Engineer: The target is a DUF1653 domain-containing protein from Bacillaceae, possibly just one domain of it: MEGRIIVKRGEFYKHFKGNTYQVMGLALDSESKEVMVIYKSFKDEITWVRPYSEFTDVHPEHNVKRFKKVEVTE

The starting binder is a nanobody, numbered sequentially along its chain: QVQLQESGGGLVQAGGSLRLSCAASGRTSSIYIMGWFRQAPGKEREFVAAILLDEDLSYDADSVKGRFAISRDNAKNTVYLQMNSLKPEDTAVYYCAAALSVGPLPRLGQYNYWGQGTQVTVSS

Backbone model:
């Protein structure tokens, strides 16, 4: 139930809607100092940011993991 | 549960250095963040520095920026606070804290467990 989820730079995650992203790193929100995950889309190369707590959560409306770690091979 | 034990406090001259240690024991695999806070007499407990244990992400309060550095030893679940260029204003009880979830690093309510504190006294 409470397994600790660790998000590291370079790891790949699949969003529950199907898109795959690479974690580019972590950052702090400049006002709140909340930990943010920076991740980049394979599909369109757009870089996104989301709170760590939200990146690692169970989606409140869909009741599935928002992101699942995946392995990407060449 | 988690227990935290600080060490390394003491009396030091202004301009000097100290290294504080905090050893975590118990269910340490659940800890995401460890940090340091301090409290001088008559003042509220204030944030000093914190680190996300499994990443190299840390944050220091403006009042100690460039002088204090937080670091960790993952093998022992121990964090350190290197304090350089100490000033009389740094005199306080220093508390180690641990958080079981990831959230805002300087927020006092983010932290679930606290040590008993170690006194740092900086003489002029």
């Amino acid at each position: 139930m409470e397994g600790r989820i660790i998000v590291k730079r370079g790891e790949f995650y699949k969003h529950f809607k199907g898109n795959t992203y690479q974690v580019m790193g972590l950052a702090l929100d400049s006002e709140s100092k909340e930990v943010m995950v920076i991740y980049k889309s394979f599909k369109d190369e757009i870089t996104w940011v989301r709170p760590y707590s939200e990146f690692t959560d169970v989606h409140p409306e869909h009741n599935v993991k928002r992101f699942k770690k995946v392995e990407v091979t060449e | 549960q988690v227990q935290l034990q600080e060490s390394g406090g003491g009396l030091v001259q202004a301009g000097g250095s100290l290294r504080l240690s905090c050893a975590a024991s118990g269910r340490t695999s659940s800890i995401y963040i460890m940090g340091w806070f301090r409290q001088a007499p008559g003042k509220e407990r204030e944030f000093v520095a914190a680190i996300l244990l499994d990443e190299d992400l840390s944050y220091d309060a403006d009042s100690v920026k460039g002088r204090f550095a937080i670091s960790r030893d993952n093998a022992k679940n121990t964090v350190y606070l290197q304090m350089n260029s100490l000033k009389p204003e740094d005199t306080a009880v220093y508390y180690c804290a641990a958080a079981l979830s990831v959230g805002p690093l300087p927020r006092l309510g983010q932290y679930n467990y606290w040590g008993q504190g170690t006194q740092v006294t900086v003489s002029s």

Analyst: All structures and effects on binding here are computed estimates, and none has been tested by experiment.

Engineer: What does Tyr32 to Asp do in the binder's CDR1? The tyrosine rests against target Arg4 and hydrogen-bonds to the backbone of target Ile5.

Analyst: It is predicted to weaken binding, so the starting sequence remains the working design. Asp32 forms a salt bridge with Arg4 but loses both the packing and the backbone bond. An exposed charge pair probably cannot repay what the longer side chain supplied.

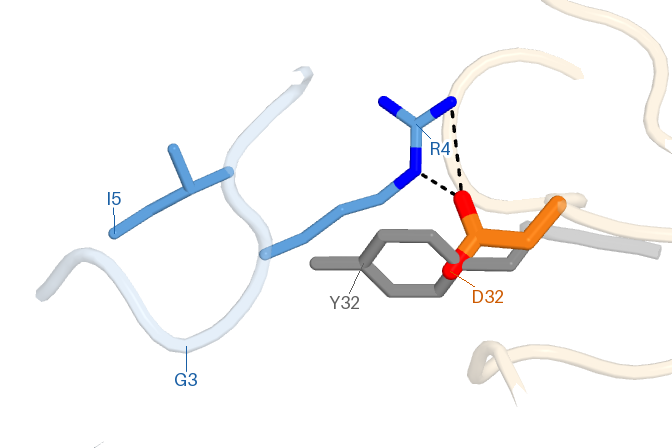
Close-up of Tyr32 to Asp near target Gly3, Arg4 and Ile5, with the old side chain gray, the new one orange and target residues blue. The close-ups each come from a single predicted structure, whose polar contacts are dashed; the text goes by what most predictions agree on, which may be fewer bonds.

Engineer: What about Glu55 to Arg and Asp56 to Pro in CDR2, with Ser101 to Arg in CDR3? Only Glu55 has a steady contact, with target Leu26.

Analyst: That variant ranks lower. Arg55 keeps Leu26 and hydrogen-bonds to the target's Val7 backbone, and binder Tyr32 gains contact with Ile5. Pro56 and Arg101 find no lasting partner. The contacts don't explain the decline, and no single swap can be blamed.

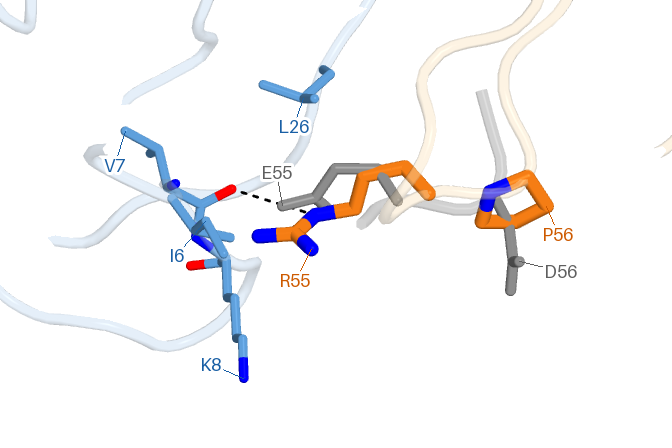
Glu55 to Arg and Asp56 to Pro, shown with target Ile6, Val7, Lys8 and Leu26.

Engineer: Binder Leu105 in CDR3 lies against target Leu28 and Val35, and its backbone bonds to that of Lys33. How does Leu105 to Trp fare?

Analyst: It is predicted to be severely damaging, and the binder can no longer be placed reliably on the target. Tryptophan may be too bulky to sit between those strand residues while preserving the backbone bond.

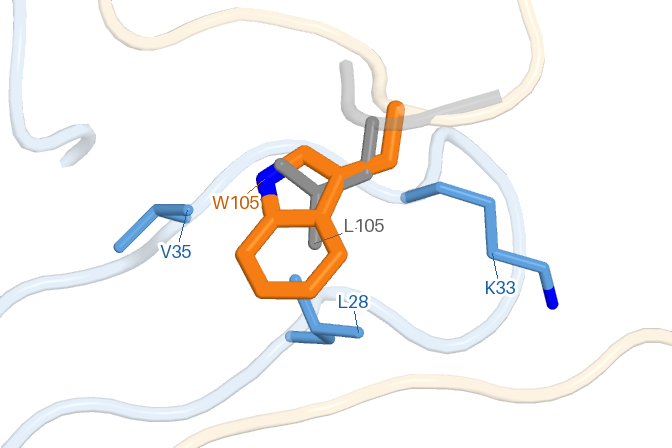
Leu105 to Trp beside target Leu28, Lys33 and Val35.

Engineer: Next door, binder Pro104 touches target Glu34. What happens with Pro104 to Ile?

Analyst: Predicted binding is stronger, and this becomes the working design. Ile104 still touches Glu34, while binder Gly103 gains a backbone hydrogen bond with target Val35 and binder Leu52 now meets that valine too. Removing proline's ring plausibly frees the loop to line up with the target strand.

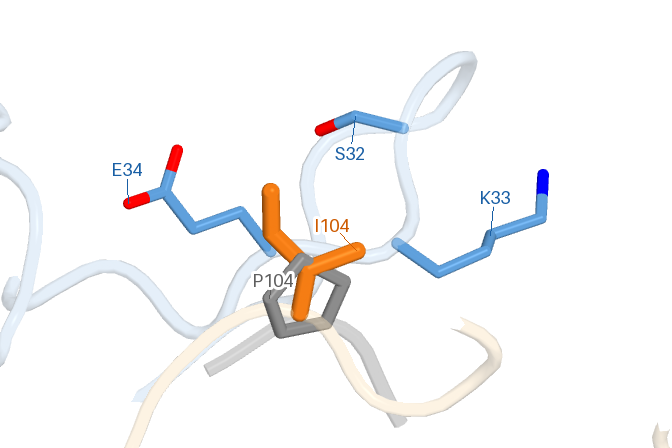
Pro104 to Ile alongside target Ser32, Lys33 and Glu34.

Engineer: And Asp54 to Phe in CDR2? The aspartate has a salt bridge to target Arg4 and leans on Ile6.

Analyst: The swap is predicted to be advantageous and joins Ile104 in the working design. The salt bridge goes, but Phe54 nestles against target Ile6, Leu26 and Tyr52, and binder Leu57 picks up Ala27. Covering that hydrophobic patch with a ring seems to be worth more than the charge pair.

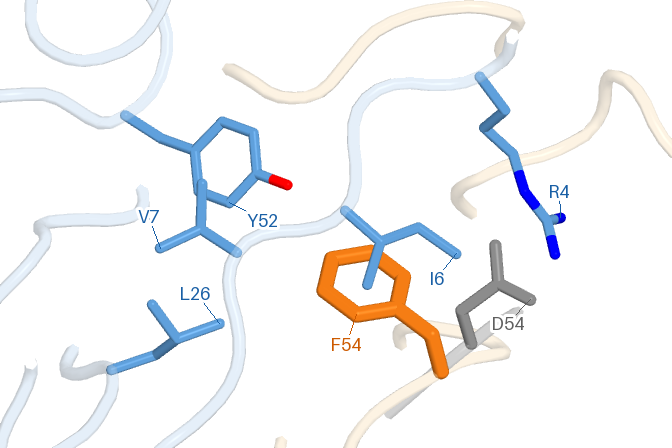
Asp54 to Phe among target Arg4, Ile6, Val7, Leu26 and Tyr52.

Engineer: How about Leu105 to Lys, at the binder position that contacts target Leu28, Val35 and the Lys33 backbone?

Analyst: The variant ranks far lower, with no dependable bound arrangement. Lysine is slender, so bulk is an unlikely culprit here. Its charge would probably be costly to bury against the nonpolar Leu28 and Val35.

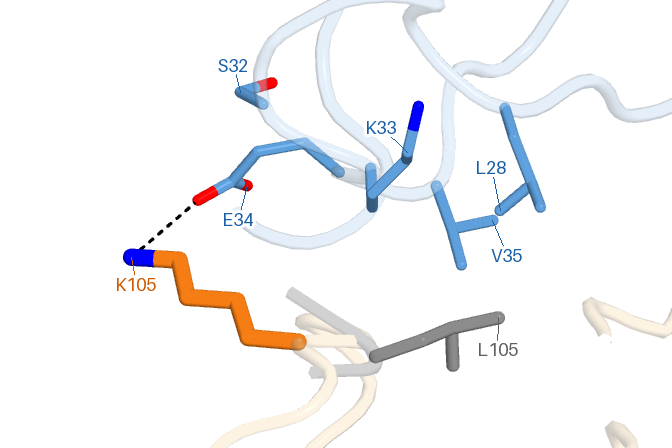
Leu105 to Lys with target Leu28, Ser32, Lys33, Glu34 and Val35.

Engineer: Binder Leu52 in CDR2 sits against target Val35. What does Leu52 to Ile do?

Analyst: It is predicted to weaken binding. Ile52 still reaches Val35, so the contacts offer no explanation. Isoleucine branches closer to the backbone, which might make the fit less comfortable despite the similar chemistry.

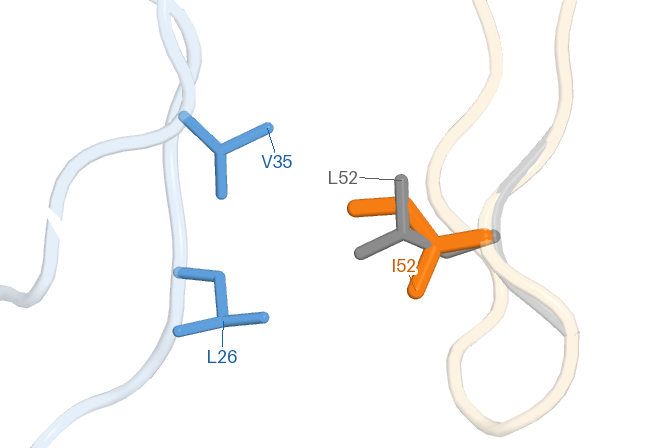
Leu52 to Ile near target Leu26 and Val35.

Engineer: Take Ser30 to Tyr, Leu105 to Tyr and Pro106 to Gly together. Binder Ser30 grazes target Arg4, Leu105 has its Leu28, Val35 and Lys33 contacts, and Pro106 rests on Lys33.

Analyst: Predicted binding is weaker. Tyr30 reaches target Gly3, and Tyr105 keeps Leu28 and Val35, so a ring can be accommodated there in this setting. However, the backbone bond to Lys33 disappears and Gly106 has no stable contact. Losing that hold on Lys33 may be the cost, though the swaps can't be separated.

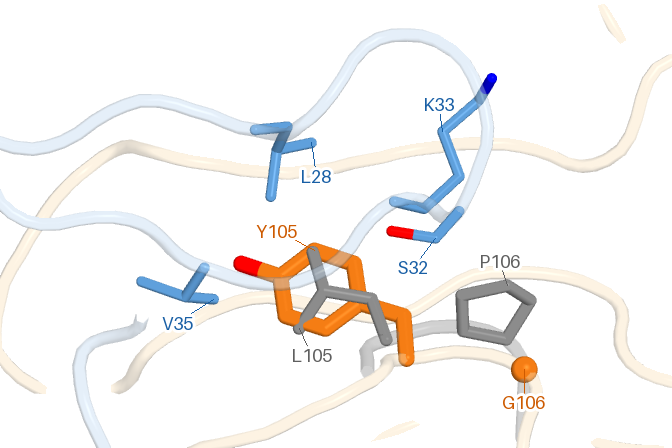
Leu105 to Tyr and Pro106 to Gly by target Leu28, Ser32, Lys33 and Val35.

Engineer: What about Ser30 to Thr in CDR1, where the serine only brushes target Arg4?

Analyst: It is predicted to be tolerated, with no real change, and the working design keeps serine. Thr30 is just as marginal against Arg4, so its extra methyl apparently has little to cover.

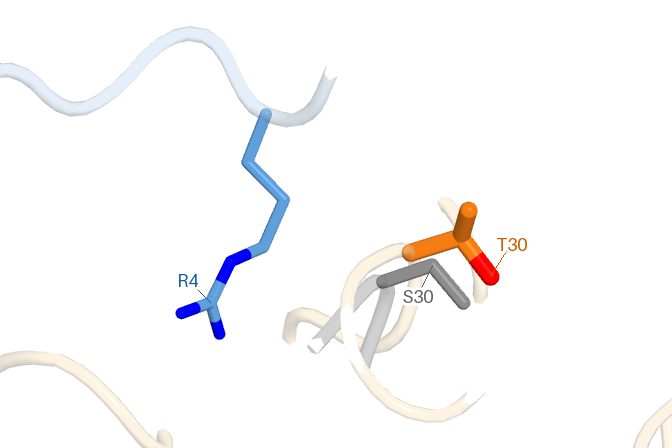
Ser30 to Thr next to target Arg4.

Engineer: Binder Ser29 hydrogen-bonds to target Arg4 through its backbone. How does Ser29 to Gly compare?

Analyst: It ranks about level and isn't carried forward. Gly29 makes the same bond, which needs no side chain, so the serine hydroxyl likely contributes little.

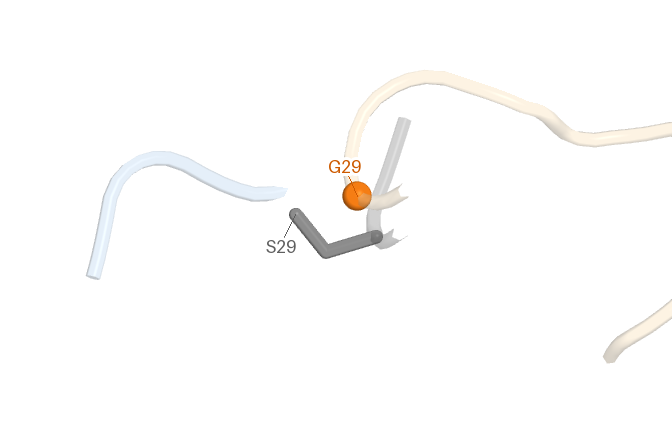
Close-up of Ser29 to Gly, with no target residue near enough to be drawn.

Engineer: And Tyr59 to Gln in CDR2? The ring lies across target Leu28 and Lys33.

Analyst: That is predicted to be damaging. Gln59 touches the same residues, so the cause is unclear. Its flexible, polar amide may be a poorer match for Leu28 and the hydrocarbon stem of Lys33.

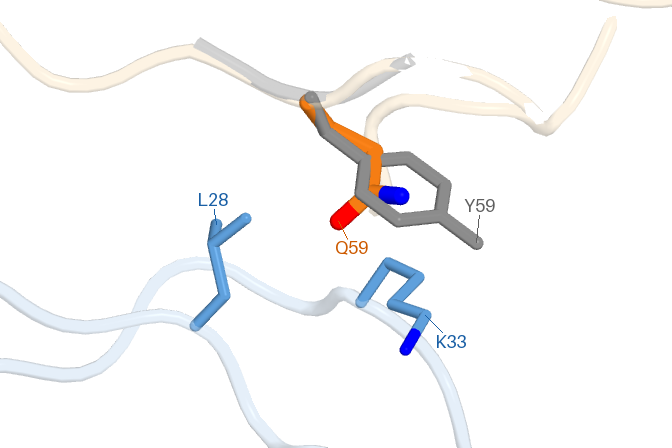
Tyr59 to Gln against target Leu28 and Lys33.

Engineer: Consider Ile31 to Val, Leu52 to Met and Leu57 to Tyr. In the working design, Ile31 has no consistent contact, Leu52 meets target Val35, and Leu57 spans target Leu26, Ala27 and Leu28.

Analyst: Predicted binding is much weaker. Val31 gains a backbone bond to Arg4, Met52 adds Leu26, and Tyr57 gives up Leu26 while bonding to the Leu28 backbone. Meanwhile binder Phe54 leaves target Leu26 and Tyr52 for Arg4. The new CDR2 side chains may together push that ring off its patch.

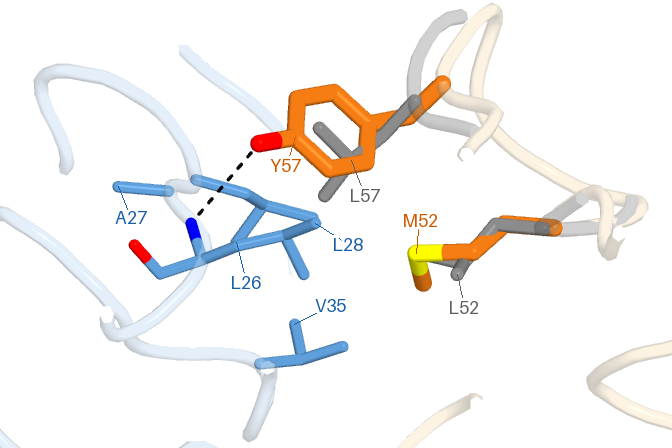
Leu57 to Tyr and Leu52 to Met with target Leu26, Ala27, Leu28 and Val35.

Engineer: What of Ser29 to Ala, Gly103 to Arg and Ile104 to Ser? Binder Ser29 and Gly103 make backbone bonds to target Arg4 and Val35 respectively, and Ile104 touches Glu34.

Analyst: The combination ranks lower. Both backbone bonds survive, and Arg103 contacts and hydrogen-bonds to target Ser53. Ser104 trades Glu34 for a bond to the target's Ser32 backbone. The added polar bonds may not make up for isoleucine's packing, but that swap isn't isolated.

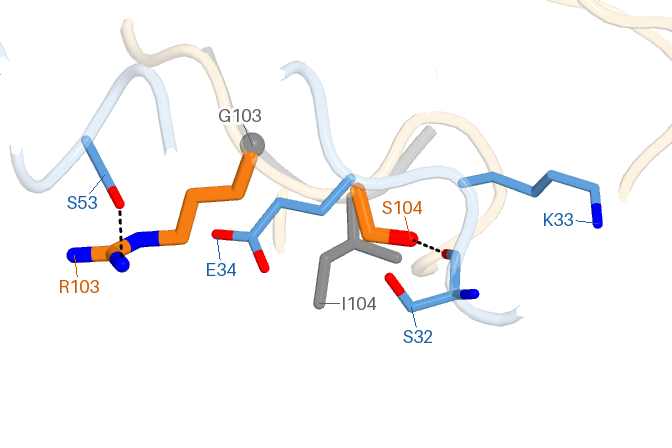
Gly103 to Arg and Ile104 to Ser near target Ser32, Lys33, Glu34 and Ser53.

Engineer: Suppose the binder takes Ser30 to Lys, Tyr32 to Asn and Gly103 to Asp. Ser30 skims target Arg4, Tyr32 covers Arg4 and Ile5 and bonds to the Ile5 backbone, and Gly103 pairs with Val35.

Analyst: This is predicted to weaken binding. Lys30 settles against Arg4 and binder Phe54 gains Lys8, but Asn32 hardly reaches Arg4 and Ile6. Asp103 keeps the backbone bond while bringing a negative charge close to target Glu34. Repulsion there and the shorter side chain at 32 could both contribute.

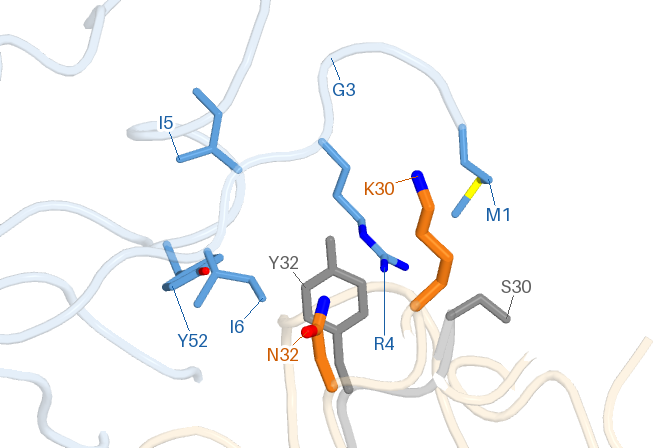
Tyr32 to Asn and Ser30 to Lys with target Met1, Gly3, Arg4, Ile5, Ile6 and Tyr52.

Engineer: How do Phe54 to Asp, Ser101 to Thr and Ile104 to Lys fare? Binder Phe54 covers target Ile6, Leu26 and Tyr52, Ser101 has no regular partner, and Ile104 lies on Glu34.

Analyst: They are predicted to be highly damaging, and no trustworthy complex emerges. Restoring aspartate presumably forfeits the hydrophobic packing. Yet earlier designs with Asp54 did dock in the models, so the other swaps probably share responsibility.

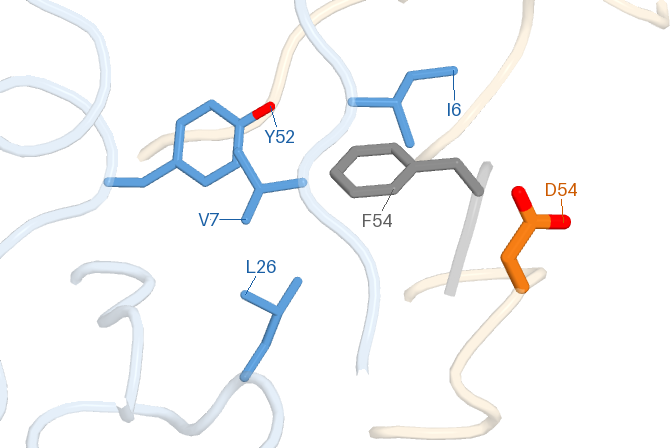
Phe54 to Asp beside target Ile6, Val7, Leu26 and Tyr52.

Engineer: What about Tyr32 to Phe, Leu57 to Pro and Val102 to Ser? Binder Tyr32 holds target Arg4 and Ile5, Leu57 runs along Leu26 to Leu28, and Val102 sits against target Val35 and Tyr52.

Analyst: That variant ranks much lower. Phe32, lacking the hydroxyl, loses the Ile5 bond and shifts to target Tyr52. Pro57 drops Ala27, and Ser102 drops Val35. With all three loops losing contacts, the damage may well be cumulative.

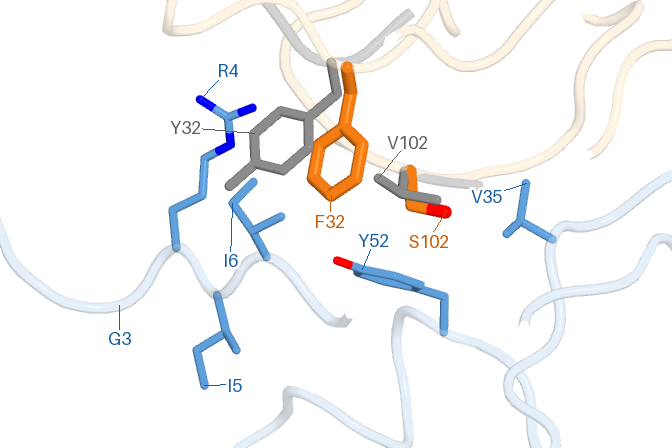
Tyr32 to Phe and Val102 to Ser among target Gly3, Arg4, Ile5, Ile6, Val35 and Tyr52.

Engineer: And Leu57 to Ile, Ser58 to Asp and Leu105 to Val? Binder Leu57 contacts target Leu26, Ala27 and Leu28, Ser58 lightly touches Leu28, and Leu105 meets Leu28, Val35 and the Lys33 backbone.

Analyst: Predicted binding is far weaker. Ile57 retains only Leu26, Asp58 makes no lasting contact, and Val105 keeps just the backbone bond. Binder Phe54 also loses target Leu26 and Tyr52, although binder Tyr32 gains that tyrosine. Side chains that branch at the first carbon seem to lack leucine's reach here, leaving Leu28 poorly covered.

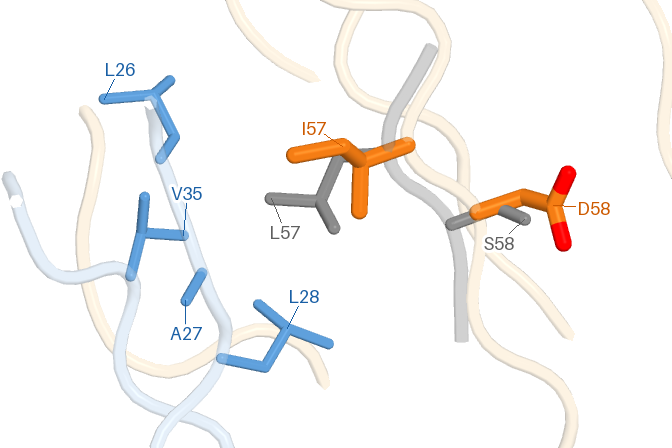
Leu57 to Ile and Ser58 to Asp along target Leu26, Ala27, Leu28 and Val35.

Engineer: What happens with Tyr32 to Lys, Tyr59 to Thr and Gly109 to Ser? Binder Tyr32 engages target Arg4 and Ile5, Tyr59 covers Leu28 and Lys33, and Gly109 in CDR3 has no steady contact.

Analyst: The set is predicted to strengthen binding and becomes the working design. Lys32 lies along Arg4 and Ile6 and hydrogen-bonds to the Arg4 backbone. Thr59 keeps Leu28 and Lys33, while Ser109 still has no partner. Binder Ser101 now meets Gly3 and Arg4, and Val102 forms a backbone bond with Gly3. The target's N-terminal segment may be held more snugly between CDR1 and CDR3, but no one swap can take the credit.

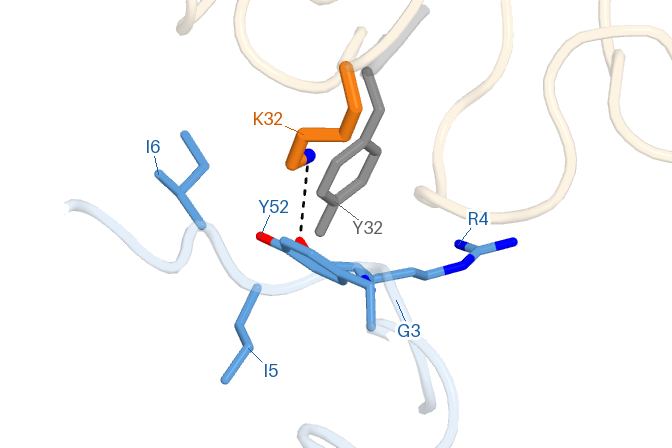
Tyr32 to Lys with target Gly3, Arg4, Ile5, Ile6 and Tyr52.

Engineer: Which design is best overall?

Analyst: That one, carrying Lys32, Phe54, Thr59, Ile104 and Ser109. It ranks far above the start, and its interface is predicted with confidence. Its sequence is: QVQLQESGGGLVQAGGSLRLSCAASGRTSSIKIMGWFRQAPGKEREFVAAILLFEDLSTDADSVKGRFAISRDNAKNTVYLQMNSLKPEDTAVYYCAAALSVGILPRLSQYNYWGQGTQVTVSS

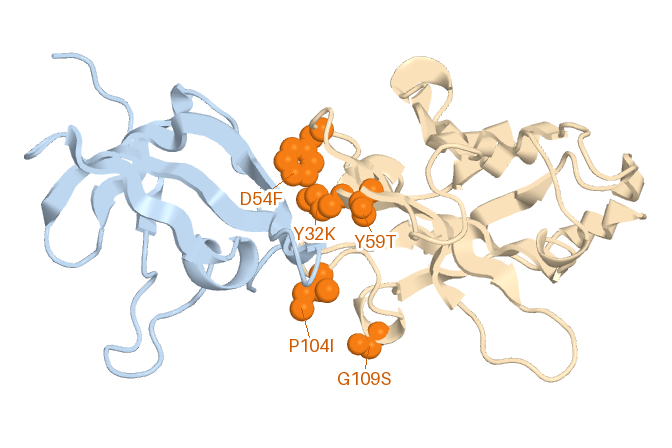
The whole final complex, with the target pale blue, the binder pale orange and side chains that differ from the start as orange spheres.

Engineer: So what does this target want from a binder?

Analyst: The predictions favor hydrophobic cover supported by backbone hydrogen bonds. In CDR2, that means phenylalanine at 54 against target Ile6, Leu26 and Tyr52, with leucines at 52 and 57 over Val35 and the Leu26 to Leu28 strand. In CDR3, they favor Val102, Gly103, Ile104, Leu105 and Pro106, with the backbone bonding to target Gly3, Val35 and Lys33 and Leu105 bridging Leu28 and Val35.

Binder position 32 appears to suit a long side chain that lies along Arg4 and donates a hydrogen bond to the target backbone. Position 59 can hold tyrosine or, in the final combination, threonine. Positions 29 and 30 accept small changes.

The predictions argue against tryptophan or lysine at 105, isoleucine at 52, glutamine at 59, aspartate at 32 or 54, and proline at 104. Less certainly, they disfavor an acid near target Glu34 and changes that dislodge binder Phe54. Here, a new salt bridge or hydrogen bond is seldom predicted to repay lost packing.